Q: How does a small protein hold on to a helical surface where greasy side chains lie among acidic and polar ones? The target is a DUF6455 domain-containing protein from Marinobacter, possibly just one domain of it, and the binder is a 90-residue minibinder.

Target sequence: MIGRLADRLIASQYQMAVKSLQMEAPDALEQIVAQADPALDSSVAAEIERLLRTRGAPFVRFEKTLMPQMQARFGVTEEQMGTLEAKELAAMKKRCSSCSEAARCWQALRGGESAERCREFCPNAGDFEHLADGVR

Starting binder sequence: QAAEEGMFLSIARVVGVAGDPIKGKEIARIFRDNLDYLLQISNSEFTAIARKYFKDAGVSKEIQDRFIKLLLFHKRGLRLRRGLPATAPN

Computed backbone of the complex, before any changes:
């Protein structure tokens, strides 16, 4: 009985902990997102995913934190990225920075999901696949 | 600051409900007074310290295990805010 009350209180504190980072330490929240740690507690991860879905973390720069990891997931090298014109690269970054699928993306990165699975949501998947194949 | 106070308040609340209210407030004060040290030590040392205090306050092992995971997340966030590496040495 007391343990169930404490369990509910602890669950509510996960939401408050993530909200505190959102409000007081946005750089720390961005670094946590960038780490894409598969060992991160699932309750914490769920709250961060909810925050990403509701645009509650505007300081998290997806093109800096998620896009490099997606690039690697699709097998794209830095040399292949270097074949992009500046305009093309800027367009990819803009698609990522404004992506509505950031929570799904982060979940996939943490879970080690395949490029095929990431194709379902990533707005840059086609570009990554062309780069990885050597097709421009 | 508000993130730090949130952690200390959480300690007082959870330990107070799951253990002893007086000891919960005392432990929160100890963590506040020693926060710089607690953020520098390893996660294993932090866990051992927290577990000892919570056990002495009458908190069950199951609640200790769940609550310490939350405190380690607080530790990570506070370390990052201060410019320290995200993970402390194990």
């Amino acid at each position: 009985m007391i343990g169930r009350l404490a369990d509910r209180l602890i669950a509510s504190q996960y939401q408050m902990a993530v909200k505190s980072l959102q409000m007081e330490a946005p750089d720390a929240l961005e670094q946590i997102v960038a780490q894409a740690d598969p060992a991160l507690d699932s309750s914490v991860a769920a709250e961060i995913e909810r925050l990403l879905r509701t645009r509650g973390a505007p300081f998290v720069r997806f093109e800096k934190t998620l896009m490099p990891q997606m690039q690697a997931r699709f097998g794209v090298t830095e040399e292949q990225m270097g074949t992009l014109e500046a305009k093309e690269l800027a367009a990819m970054k803009k698609r990522c920075s404004s992506c509505s699928e950031a929570a799904r993306c982060w979940q996939a990165l943490r879970g080690g999901e395949s490029a095929e699975r990431c194709r379902e949501f990533c707005p840059n998947a086609g570009d990554f696949e062309h780069l990885a194949d050597g097709v421009r | 600051q508000a993130a730090e106070e949130g952690m200390f308040l959480s300690i007082a609340r959870v330990v107070g409900v799951a253990g002893d209210p007086i000891k919960g407030k005392e432990i929160a004060r100890i963590f506040r007074d020693n926060l710089d040290y607690l953020l520098q030590i390893s996660n294993s040392e932090f866990t051992a310290i927290a577990r000892k205090y919570f056990k002495d306050a009458g908190v069950s092992k199951e609640i200790q295990d769940r609550f310490i995971k939350l405190l380690l997340f607080h530790k990570r966030g506070l370390r990052l805010r201060r410019g320290l590496p995200a993970t402390a040495p194990n």

A: It has to cover nonpolar surface with side chains of matching shape while leaving polar groups with water or a partner. The structures and outcomes discussed here come from a structural model, so they are plausible predictions that no measurement has verified.

Q: The starting binder is our working design, then. Its I63, in helix 4, rests on the target's G3 and A6. What does I63V do?

A: The mutant comes out behind in the prediction. It has no reliable placement on the target, so its contacts cannot be read. Valine is a carbon smaller, and may fall short of target residues that offer so little side chain themselves.

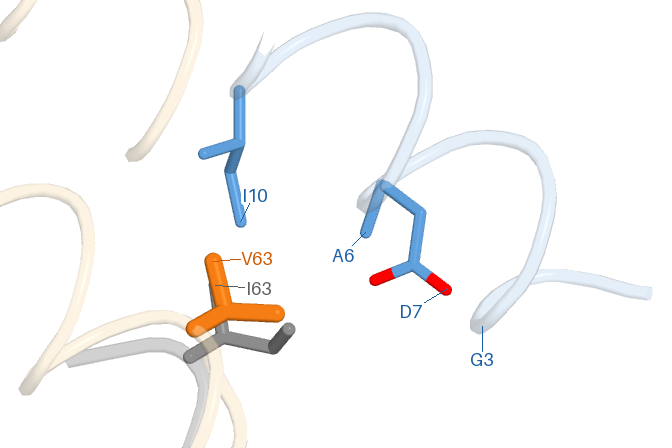
I63V is shown with the old side chain in gray, the new one in orange, and target G3, A6, D7 and I10 in blue. These views use one predicted model apiece and draw its polar contacts as dashes; the discussion ignores those that don't recur across predictions.

Q: The binder's F73, also in helix 4, touches target A17, V18, L21, I32 and V44. What about F73I?

A: It falls behind the working design, with no dependable bound arrangement. Isoleucine is hydrophobic too, but probably cannot span this broad patch as a flat ring does.

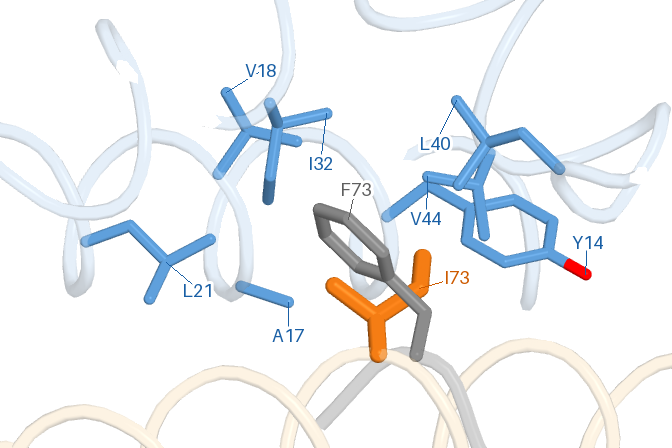
F73I is shown among target A17, V18, L21, I32 and V44.

Q: And F73Y, at that same nonpolar patch?

A: The prediction puts it behind and leaves its position uncertain. Tyrosine keeps the ring but adds a hydroxyl, which may be costly to fit and bury among hydrocarbon side chains.

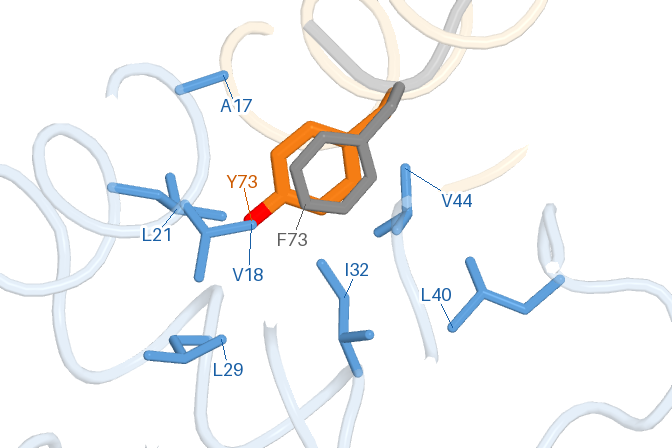
F73Y appears with target A17, V18, L21, L29, I32 and V44.

Q: In helix 1, the binder's V14 lies against target L9 and I10. How does V14W fare?

A: This mutant comes out behind, and no trustworthy complex emerges. Tryptophan is far bulkier than valine and could hold the facing helices apart.

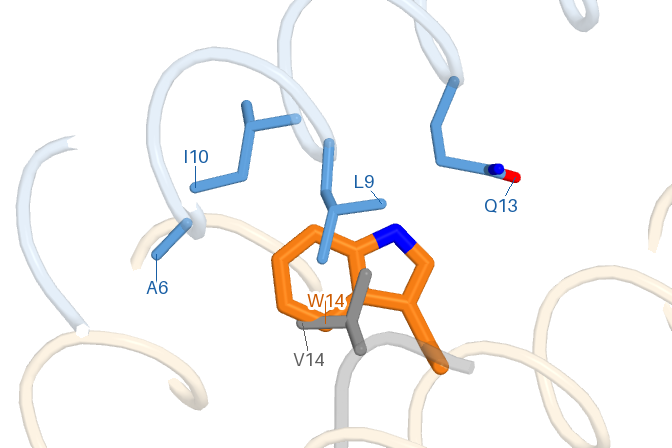
V14W is drawn beside target A6, L9, I10 and Q13.

Q: What if F73P replaces the binder's ring over target V18, L21 and their neighbors?

A: That lands behind, without a settled binding geometry. Proline lacks the backbone hydrogen that a helix uses for bonding, so it may distort helix 4 as well as vacate the patch.

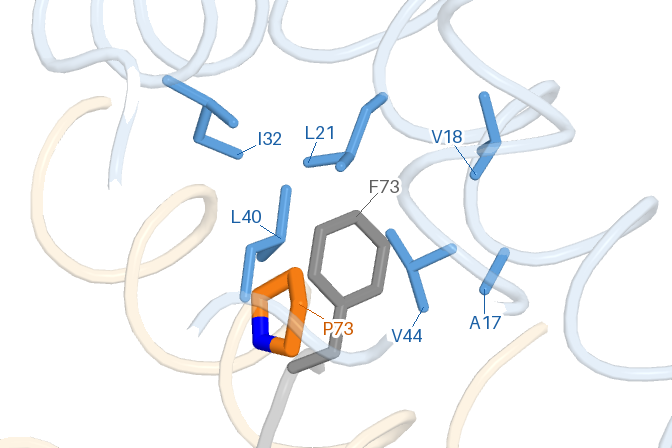
F73P is shown facing target A17, V18, L21, I32 and V44.

Q: How does F73V do in place of that ring?

A: It trails in the prediction, and its placement is doubtful. Valine is small, and its branching near the backbone suits helices poorly. Taken together, these substitutions suggest that the patch prefers a broad, wholly nonpolar ring.

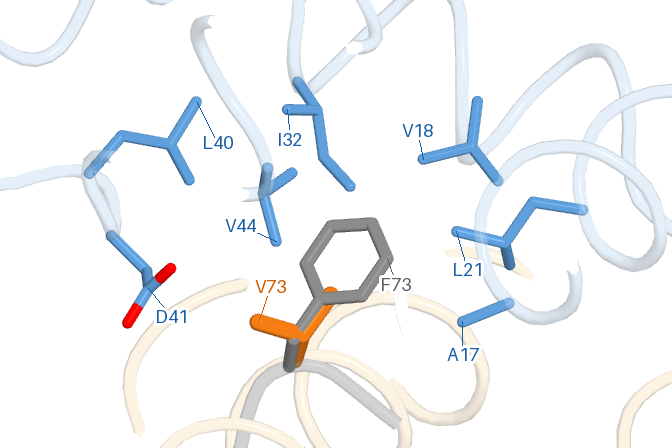
F73V appears amid target A17, V18, L21, I32 and V44.

Q: The binder's R66, in helix 4, lies along target D7 and I10 and forms a salt bridge with D7. What follows from R66N?

A: It comes out about level, so the working design keeps arginine. Asparagine only grazes target D7, I10 and Y14. Elsewhere, a backbone hydrogen bond appears between binder L70 and target Y14, while binder S10 loses its bond to target Q13. The salt bridge may be worth little overall, as is common where water competes for the charges.

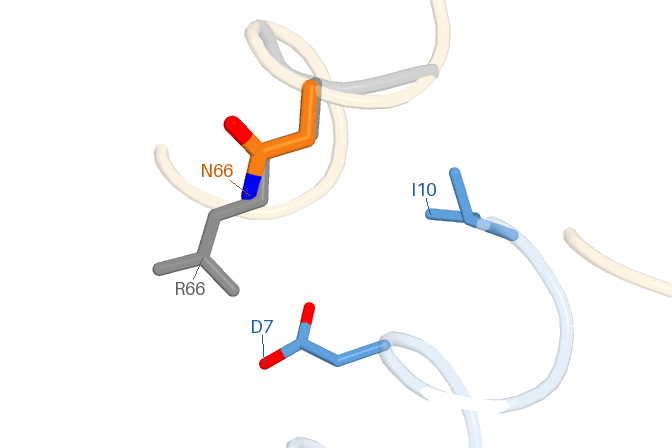
R66N is drawn with target D7 and I10.

Q: V17, in the binder's helix 1, meets target L5 and A6. What happens with V17M?

A: The mutant ends up behind, with no convincing fit to inspect. A compact side chain may suit this spot better than a long, flexible one that needs room and must be held still.

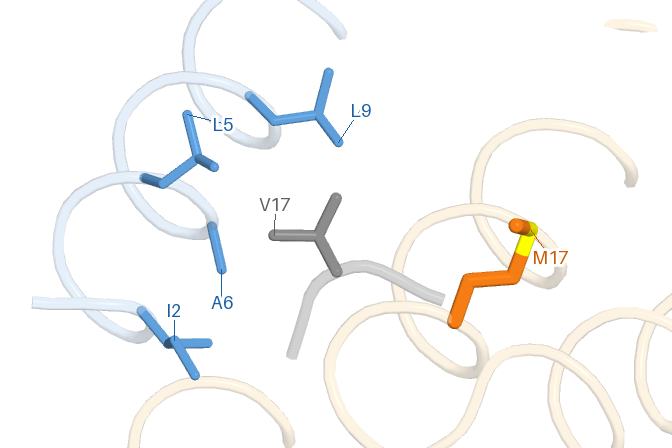
V17M, overlaid on the earlier design's pose, is shown near target I2, L5, A6 and L9.

Q: The binder's L80, in helix 4, sits against target A28, Q31 and I32. And L80Q?

A: Behind in the prediction, with its binding mode unresolved. Glutamine would bring a polar amide to the nonpolar A28 and I32, plausibly giving up water without enough in return.

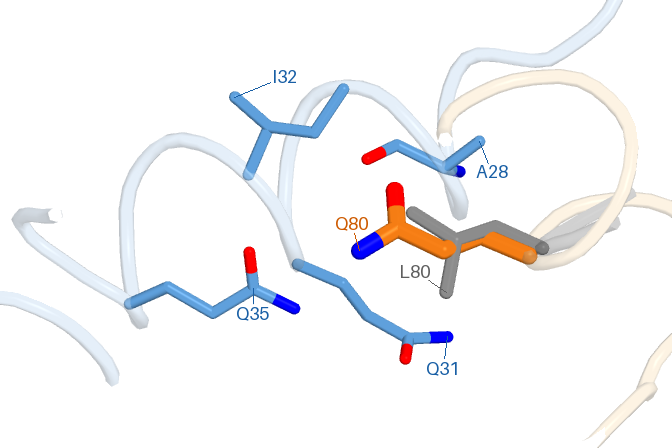
L80Q, overlaid on the earlier design's pose, is shown with target A28, Q31, I32 and Q35.

Q: A3, early in the binder's helix 1, only brushes target S20 and E24. What does A3F do?

A: It comes out far ahead in the prediction and joins the working design. The ring settles on target A17, S20 and L21, and the residue makes a backbone hydrogen bond with E24. Binder L70 gains a backbone bond to target Y14, while binder S10 loses its bond to Q13. Those same two shifts accompany R66N without benefit, so the likelier cause is local: phenylalanine covers nonpolar surface that alanine cannot reach.

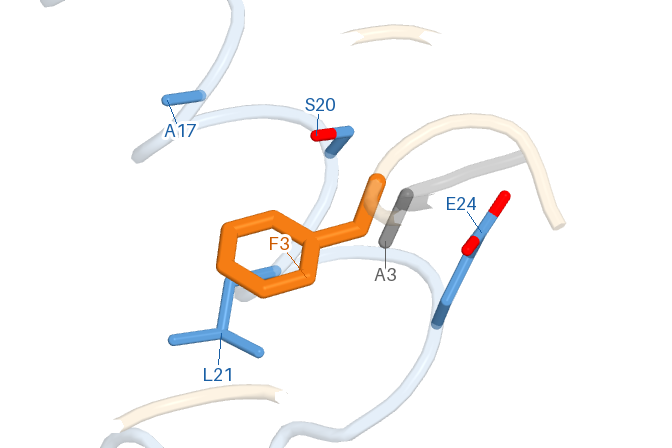
A3F is shown against target A17, S20, L21 and E24.

Q: With A3F in place, what about F67L? The binder's F67, in helix 4, leans on target I10.

A: This mutant moves ahead, making A3F+F67L the working design. Leucine hardly reaches I10, while the hydrogen bond from binder S10 to target Q13 returns. A smaller side chain might let the helices settle differently, but its own contacts do not explain the gain.

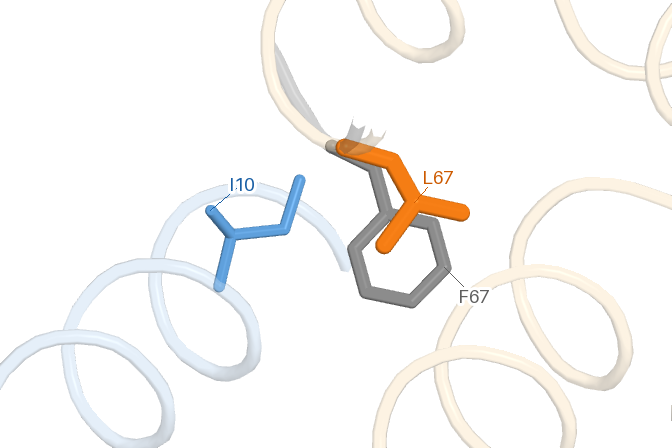
F67L is drawn next to target I10.

Q: The binder's A2, in helix 1, now has a backbone hydrogen bond with target E24. How does A2T compare?

A: The prediction is essentially unchanged, and alanine stays. Threonine only skims target S20 and E24, while binder Q1 picks up contact with target M16. These small changes may offset each other.

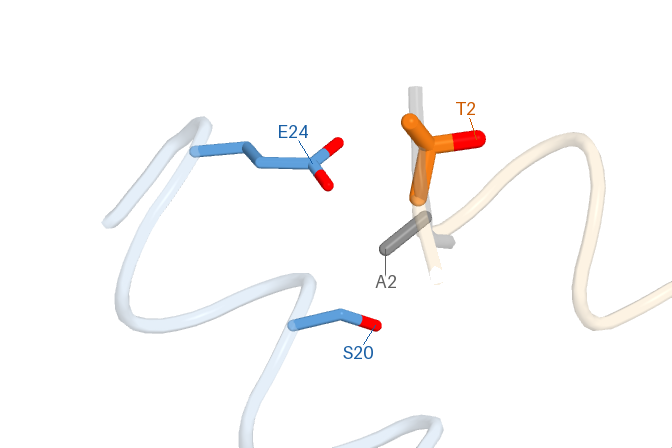
A2T appears beside target S20 and E24.

Q: R76, in the binder's helix 4, touches target I32, hydrogen-bonds to Q35 and pairs with the charge of D37. What comes of R76F?

A: It finishes roughly even and is not carried forward. The ring keeps contact with I32 but gives up both polar links, and binder L80 loses touch with target Q31. Nonpolar contact perhaps just makes up for those losses.

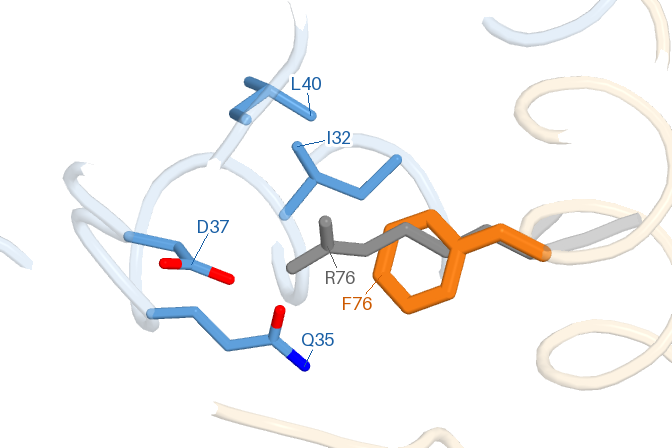
R76F is shown with target I32, Q35, D37 and L40.

Q: The binder's L9, in helix 1, makes only glancing contact with target Q13. What about L9T?

A: The two designs come out about level, so leucine remains. Threonine is just as marginal at Q13, and binder I63 loses its contact with target A6. Position 9 probably lies too far toward the rim for this swap to matter.

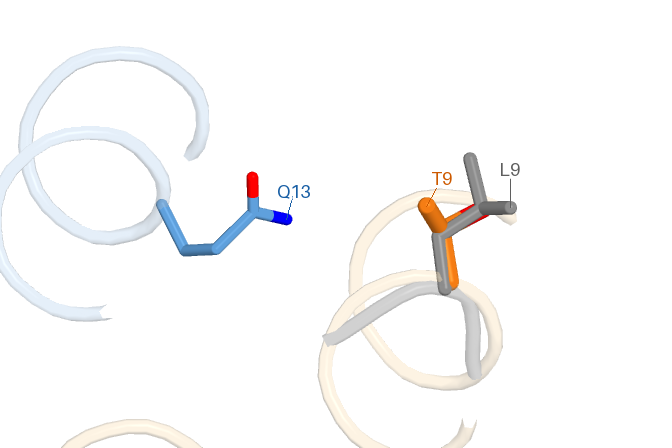
L9T is drawn near target Q13.

Q: In the current working design, F73 covers target A17, V18, L21 and V44. What does F73I do alongside A3F+F67L?

A: It comes out far behind in the prediction. Isoleucine touches target Y14 and V44 but leaves A17, V18 and L21. The binder also loses the contact of K69 with target D41, that of H74 with target A17, and the salt bridge from R76 to target D37. This suggests that the ring both fills the patch and seats the surrounding stretch of helix 4.

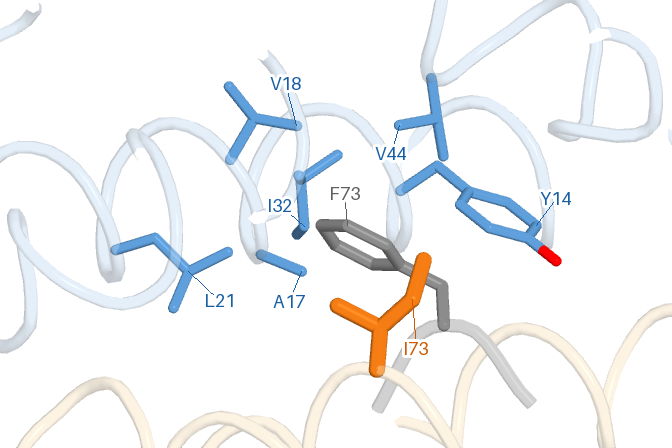
F73I is shown with target Y14, A17, V18, L21, I32 and V44.

Q: The binder's R76 still meets target I32, Q35 and D37. How does R76M fare?

A: The prediction places it ahead, and it enters the working design. Methionine lies on I32 without arginine's polar links, and binder Q1 gains a backbone hydrogen bond with target E24. Since phenylalanine here only draws level, being nonpolar seems insufficient. A slender, flexible chain may fit I32 without disturbing its neighbors.

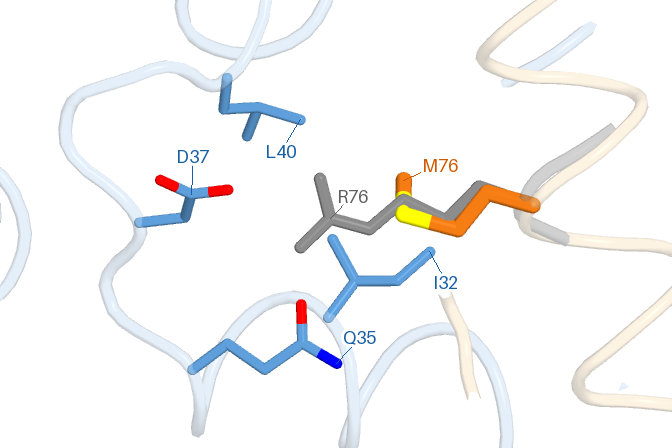
R76M appears among target I32, Q35, D37 and L40.

Q: R81, in the binder's helix 4, rests on target L21 and A25 and forms a salt bridge with E24. What does R81L give?

A: It comes out about even, so arginine is retained. Leucine keeps only the contact with A25. The contacts do not explain why losing the others costs so little.

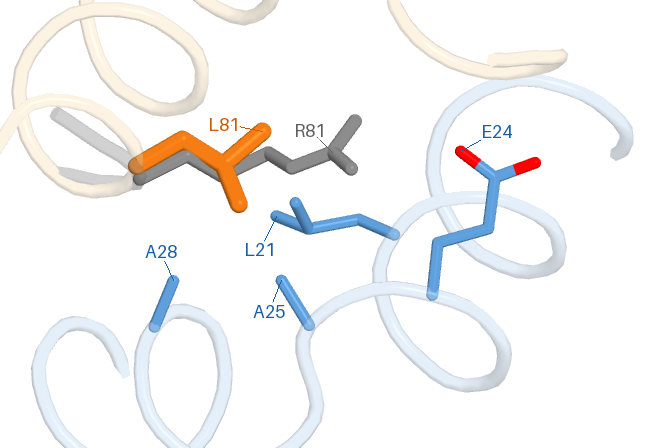
R81L is drawn with target L21, E24, A25 and A28.

Q: Which design stands highest overall?

A: A3F+F67L+R76M, which comes out far ahead of the start in the prediction and has a confidently modelled interface.

Its sequence is: QAFEEGMFLSIARVVGVAGDPIKGKEIARIFRDNLDYLLQISNSEFTAIARKYFKDAGVSKEIQDRLIKLLLFHKMGLRLRRGLPATAPN

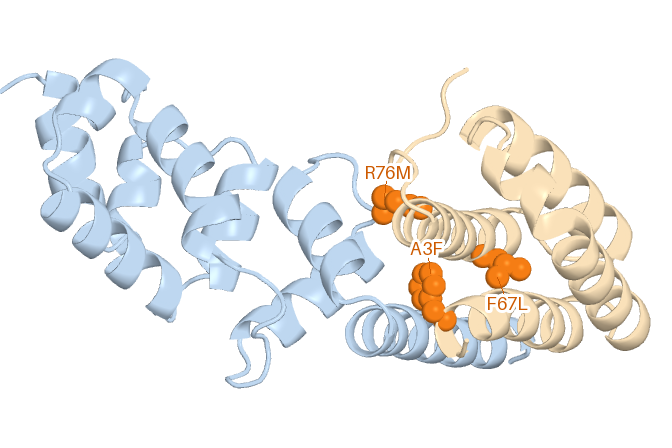
The whole final complex is shown with the target in pale blue, the binder in pale orange, and side chains that differ from the start as orange spheres.

Q: What does this target want from a binder?

A: The predictions favor well-fitted nonpolar side chains on helices 1 and 4. At the center are binder F73, over target A17, V18, L21 and V44, and binder F3, on A17, S20 and L21. They also favor flexible methionine at binder position 76 and leucine at 80, both against target I32, and leucine over phenylalanine at 67. The binder's branched V14, V17 and I63 cover the target stretch that includes L5, A6, L9 and I10.

Hydrogen bonds to target Q13, Y14 and E24 accompany this packing, while the salt bridges from binder positions 66, 76 and 81 each appear dispensable when removed singly. The predictions argue against shrinking the binder's F73, adding a hydroxyl to it or replacing it with proline. They likewise disfavor tryptophan at 14, methionine at 17, valine at 63 and glutamine at 80, although the reasons there remain inferences without a reliable structure.